Designing a nanobody against XoxI

This site on the bacterial protein XoxI poses a chemical problem: acidic side chains, which are costly to strip of water, lie among nonpolar and aromatic ones. A binder has to cover the greasy surface while accommodating the charges around it. Structures and outcomes here all come from computation, and no affinity has been measured.

Target sequence: MASTSVSRLVPASPERVWKLIGGFGSLPDWLPYICESTLLEGGRVRQLKNPDGDVIIERLVDFDDTERRYSYAIAQAPFPVVDYISTLRVHSITGRDDTAEVQWSGRFVPDGATDEEVVTLFTDIYRDGLDSLHKALG

Starting nanobody: QVQLVESGGGLVQPGGSLRLSCVDSRSDSFGYYMNWYRQAPGKERELVAALNILRGSEYADSVKGRFTISRDNAKNTVYLQMRDLKPEDTAVYYCNLQIGSDPDSGPWGQGTQVTVSS

Numbering runs sequentially along each chain, not by an antibody scheme. Every step makes two changes to the binder and is compared with the template, the best design so far.

Step 1. What happens on changing Arg26 to His in CDR1 and Ser57 to Glu in CDR2? Prediction: binding is greatly reduced, and no reliable complex emerges. In the template, Arg26 pairs with target Glu117 and hydrogen-bonds to the target's Gly112 backbone, while Ser57 hydrogen-bonds to target Asp52. Histidine may lack the reach and charge, and glutamate may repel the aspartate.

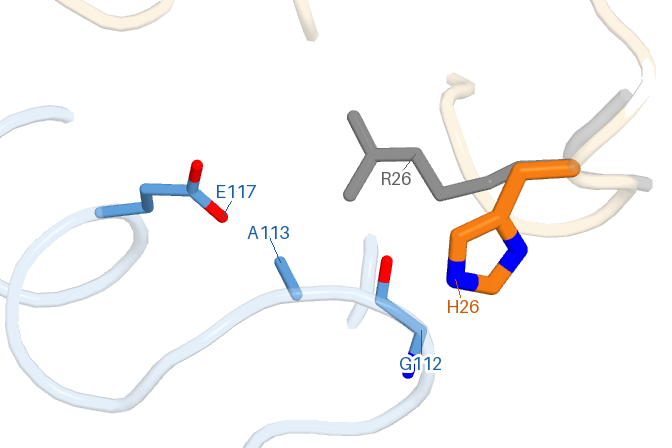
Arg26 to His, overlaid on the template pose near target Gly112 and Glu117, with the old side chain gray, the new orange and target residues blue. Throughout, dashed lines are the polar contacts of just the one model drawn; only those that persist from model to model count as bonds in the text.

Step 2. What about Tyr32 to Val in CDR1, with Ser57 to Tyr? Prediction: the variant underperforms badly in silico. Tyr32 only grazes target Leu121 in the template, and a bulky ring at 57 might disrupt the hydrogen bonds to target Asp52. Without a dependable pose, that remains a guess.

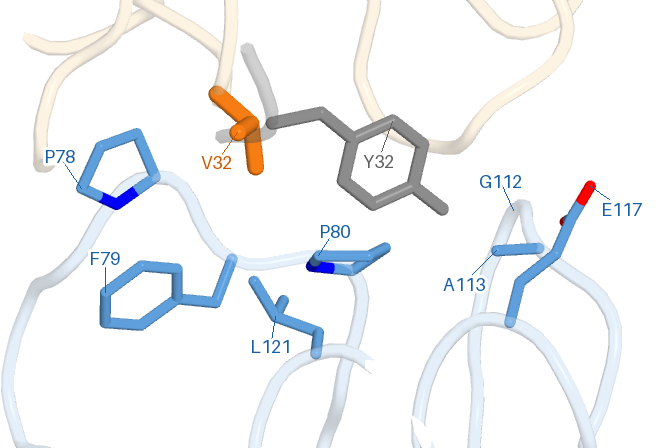
Tyr32 to Val, with target Phe79 and Leu121.

Step 3. How do Gly31 to Ser in CDR1 and Asp104 to Glu in CDR3 fare? Prediction: they are computed to be unfavorable. Neither original residue holds a steady contact. Ser31 merely brushes target Pro78 and Glu104 finds no partner, so the contacts leave the loss unexplained.

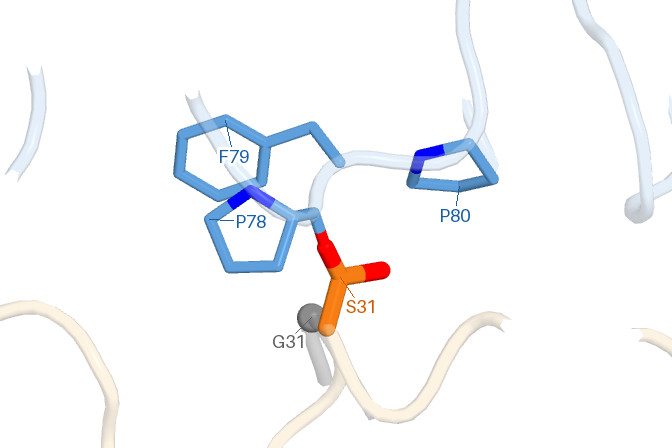
Gly31 to Ser, with target Pro78, Phe79 and Pro80.

Step 4. What follows from Arg26 to Ile, with Gly100 to Leu in CDR3? Prediction: binding falls sharply, leaving no trustworthy pose. Isoleucine cannot form Arg26's salt bridge to target Glu117. Leucine may also crowd target Thr120 and Asp124, which Gly100 lightly touches.

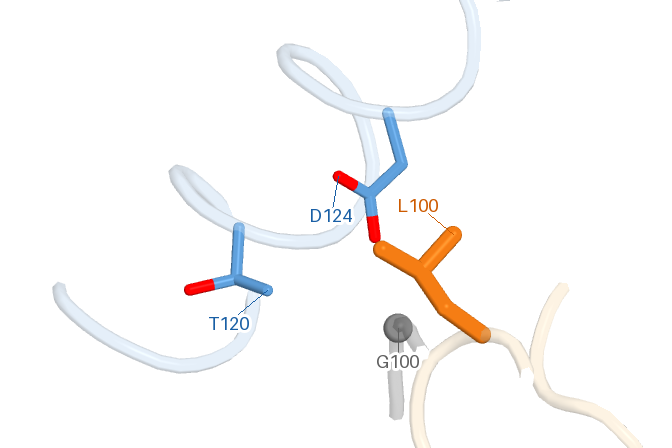
Gly100 to Leu, overlaid on the template pose beside target Thr120 and Asp124.

Step 5. What comes of Asp28 to Lys in CDR1 and Leu54 to Val in CDR2? Prediction: the variant outperforms the template by a wide margin in silico. Asp28 sits near a like charge, target Asp111, and lysine turns that repulsion into a salt bridge. Val54 keeps leucine's packing against target Tyr33 and Ile125, and adds packing on target Phe79 and a backbone hydrogen bond to target Asn50. The shorter side chain may let the loop settle closer. Either change could drive the gain, and both enter the template.

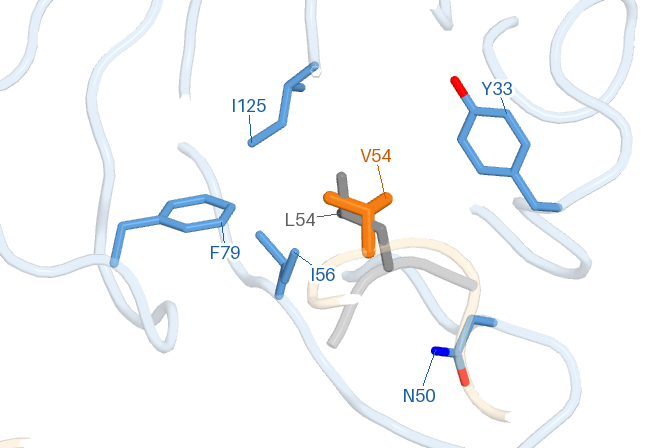
Leu54 to Val, with target Tyr33, Asn50, Phe79 and Ile125.

Step 6. What is the effect of Tyr32 to Leu and Ser57 to Thr? Prediction: binding is reduced. In the new template, Tyr32 lies across target Leu121, Asp124 and Ile125, whereas leucine reaches only Leu121. Thr57 preserves the hydrogen bonds to target Asp52, and binder Ile53 gains contact with target Pro78, so the missing ring is the likelier cause.

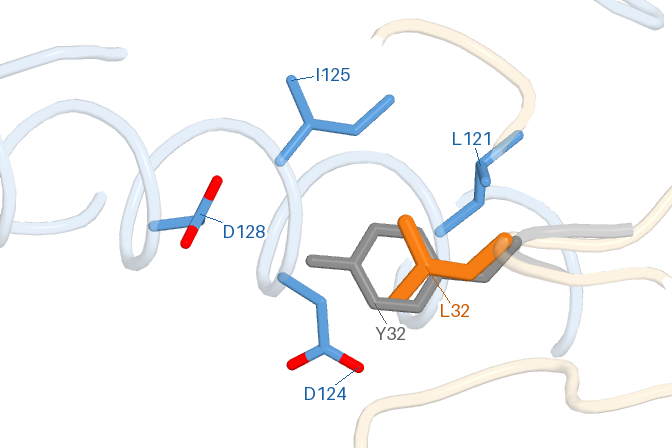
Tyr32 to Leu, with target Leu121, Asp124 and Ile125.

Step 7. How does the design respond to Phe30 to Ile in CDR1 and Ile99 to Leu in CDR3? Prediction: it underperforms in silico. Phe30 rests against target Pro80, Ala113 and Glu117, and Ile99 against target Glu117 and Thr120. Both replacements make only glancing contacts, suggesting that shape matters as well as hydrophobicity. Binder Lys28 also loses its salt bridge, although binder Tyr32 gains a hydrogen bond to target Asp128.

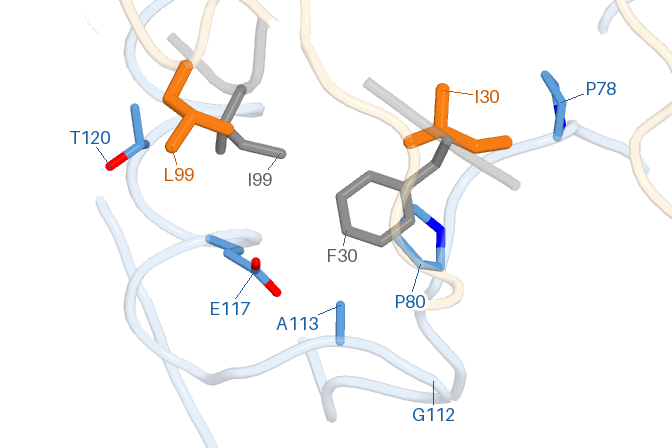
Phe30 to Ile and Ile99 to Leu, with target Pro80, Ala113, Glu117 and Thr120.

Step 8. What about Phe30 to Leu, with Gly56 to Arg in CDR2? Prediction: the pair is computed to be strongly unfavorable, with no reliable pose. Leucine probably covers less of the patch around target Pro80 than the ring does. Gly56 skims target Asn50, Asp52 and Asp54, where arginine might suit the charge but not the space.

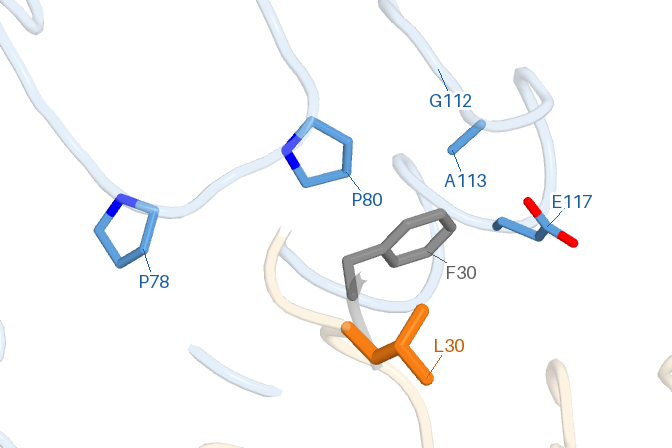
Phe30 to Leu, with target Pro80, Ala113 and Glu117.

Step 9. What happens with Gly31 to Arg, and Arg55 to Leu in CDR2? Prediction: binding drops steeply, and the complex cannot be modelled with confidence. Arg55 both leans on target Tyr33 and pairs with target Asp128; leucine could manage only the first. Arginine also adds bulk where Gly31 grazes target Leu121.

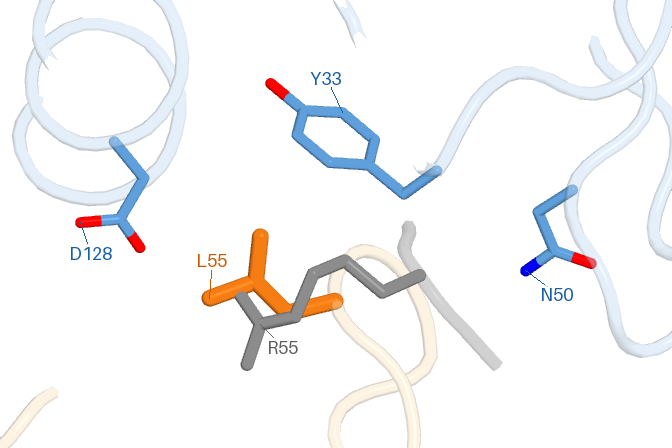
Arg55 to Leu, with target Tyr33 and Asp128.

Step 10. How do Tyr32 to Pro and, in CDR2, Leu51 to Phe fare? Prediction: they underperform heavily in silico. The binder shifts, with Pro32 meeting target Phe79 and Leu121 but no longer Asp124 or Ile125. Position 51 trades a faint touch on target Asp52 for packing on target Asp54. New backbone hydrogen bonds to target Asn50 apparently cannot offset the loss of binder Phe30's packing.

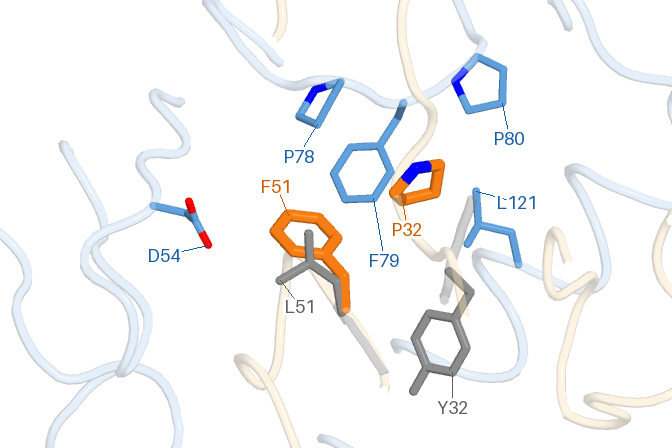
Tyr32 to Pro and Leu51 to Phe, with the old binder overlaid on the new pose near target Asp54, Phe79 and Leu121.

Step 11. What follows from Ile53 to Met in CDR2 and Gly100 to Arg? Prediction: binding is much reduced. Met53 keeps isoleucine's contacts with target Phe79 and Leu121 but loses Ile125. Arg100 presses on target Thr120 without forming a salt bridge. Other binder residues gain contacts, including Arg26 with target Glu117, so the contacts poorly explain a loss this large.

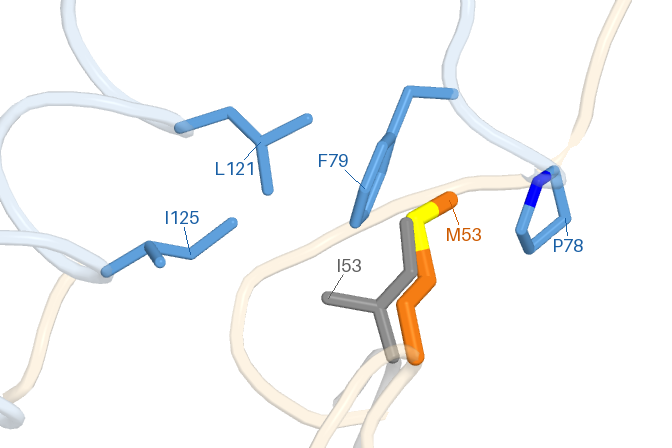
Ile53 to Met, with target Phe79, Leu121 and Ile125.

Step 12. What comes of Gly31 to Gln and Ile99 to Lys? Prediction: the result is computed to be highly unfavorable. Gln31 finds no steady partner, and Lys99 gives up isoleucine's packing on target Glu117 and Thr120 without pairing its charge. The pose moves, pulling binder Tyr32 off target Asp124 and Ile125 and breaking binder Lys28's salt bridge.

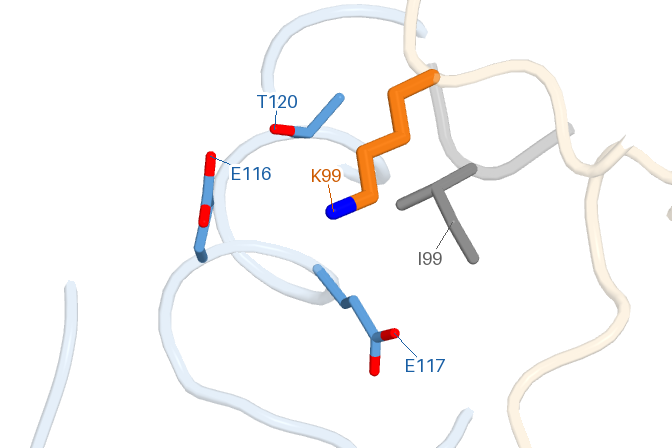
Ile99 to Lys, with target Glu117 and Thr120.

Step 13. What is the effect of Phe30 to Arg and Tyr32 to Arg? Prediction: the variant falls far behind the template in silico. Arg32 forms a salt bridge with target Asp124 but abandons target Leu121 and Ile125. Arg30 meets target Pro78 in place of Pro80, Ala113 and Glu117. An ion pair seems poor compensation for two well-seated rings.

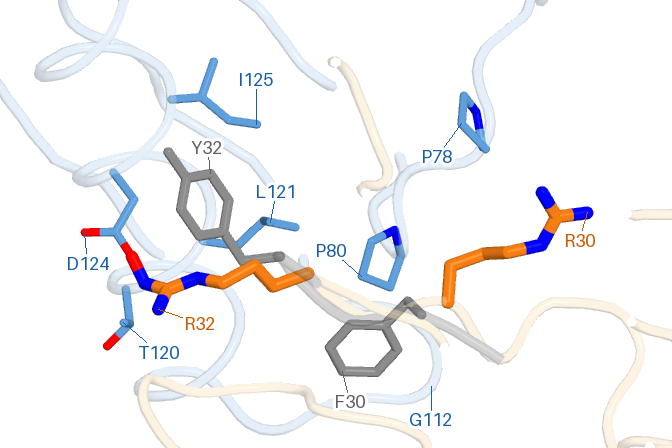
Phe30 to Arg and Tyr32 to Arg, with target Pro78, Pro80, Leu121 and Asp124.

Step 14. What about Gly31 to Thr and Gly56 to Asp? Prediction: binding is greatly reduced. Thr31 makes no steady contact. The binder moves, and Asp56 meets target Pro32, Ser132 and Lys135, perhaps driven from the acidic target Asp52 and Asp54 that glycine skims. Binder Phe30 and Ile53 both lose packing in the move.

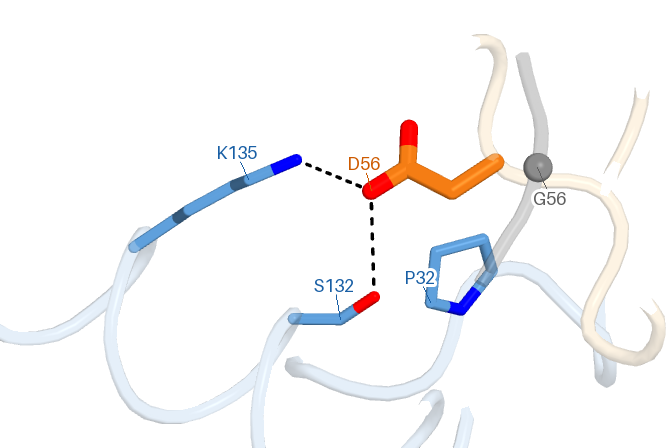
Gly56 to Asp, with the old binder overlaid on the new pose near target Pro32, Ser132 and Lys135.

Step 15. How does the design respond to Val54 to Met and Gly56 to His? Prediction: it underperforms severely in silico, and no credible pose remains. Val54 nestles among target Tyr33, Phe79 and Ile125, with Gly56 beside the target's Asp52 loop. Enlarging both may overfill this corner.

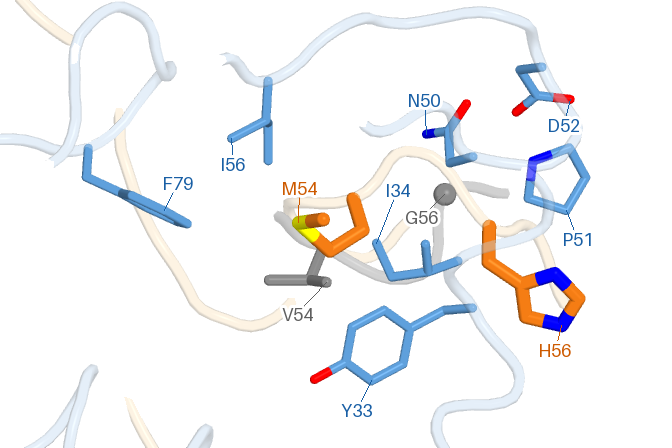
Val54 to Met and Gly56 to His, with target Tyr33, Asn50, Asp52 and Phe79.

Step 16. What happens with Phe30 to Trp, and Ser101 to Lys in CDR3? Prediction: binding is improved. Tryptophan retains phenylalanine's contacts, extends to target Leu121 and hydrogen-bonds to the target's Gly112 backbone, plausibly through its ring NH. Lys101 keeps serine's backbone hydrogen bond to target Asp124, packs against that residue and adds a salt bridge to target Asp128. Binder Tyr32 now hydrogen-bonds to that aspartate too. The two changes cannot be credited separately, and both join the template.

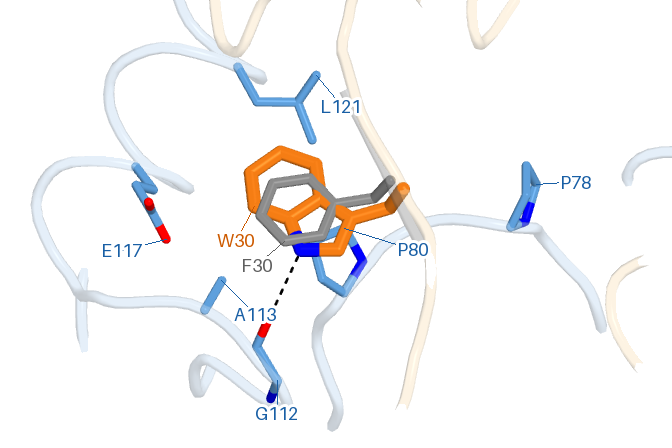
Phe30 to Trp, with target Pro80, Gly112, Ala113, Glu117 and Leu121.

Step 17. What follows from Ile53 to Leu and Gly56 to Ser? Prediction: the pair is computed to be very unfavorable. Leu53 touches the same target residues as isoleucine, Pro78, Phe79 and Leu121, while Ser56 adds packing on target Pro51. These contacts do not explain the loss, but every variant replacing Gly56 does poorly, hinting that the loop needs glycine's flexibility or small size.

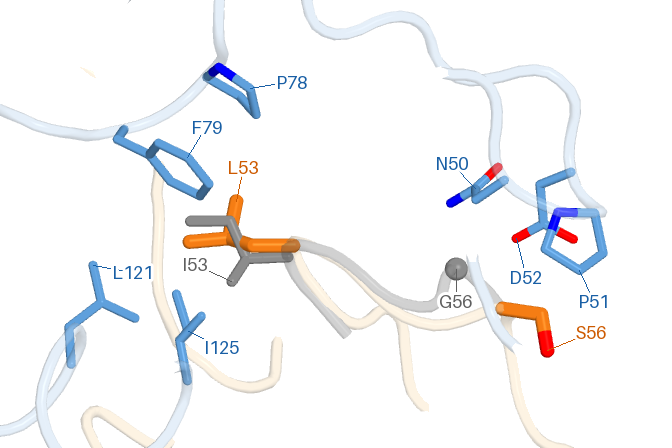
Ile53 to Leu and Gly56 to Ser, with target Pro51, Pro78, Phe79 and Leu121.

The best design is the template from step 16, carrying Asp28 to Lys, Phe30 to Trp, Leu54 to Val and Ser101 to Lys. It far outperforms the starting nanobody in silico, and its interface is modelled with confidence.

Final nanobody: QVQLVESGGGLVQPGGSLRLSCVDSRSKSWGYYMNWYRQAPGKERELVAALNIVRGSEYADSVKGRFTISRDNAKNTVYLQMRDLKPEDTAVYYCNLQIGKDPDSGPWGQGTQVTVSS

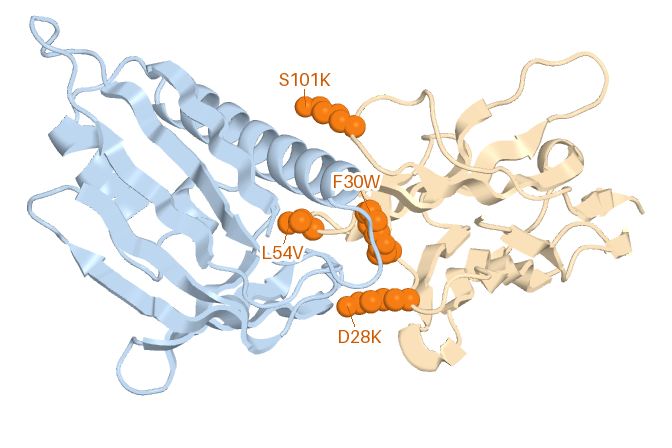
The final complex, with the target pale blue, the binder pale orange and the changed side chains as orange spheres.

For this target, the predictions favor aromatic rings at binder positions 30 and 32: tryptophan over target Pro80, Ala113 and Glu117, and tyrosine across target Leu121, Asp124 and Ile125. They favor beta-branched hydrophobic residues, with Ile53 and Val54 around target Phe79 and Ile99 against target Glu117. Positive charge appears useful where it meets an acid without sacrificing packing: binder Lys28 at target Asp111, and binder Arg55 and Lys101 at target Asp128. Binder Ser57 supplies a small hydrogen-bonding partner for target Asp52.

The predictions argue against placing acids beside the target's acids, trading the rings or Ile99 for charges, and replacing the binder's Arg26 or its glycines at 31, 56 and 100. Because the changes come in pairs, each single-position preference remains an inference.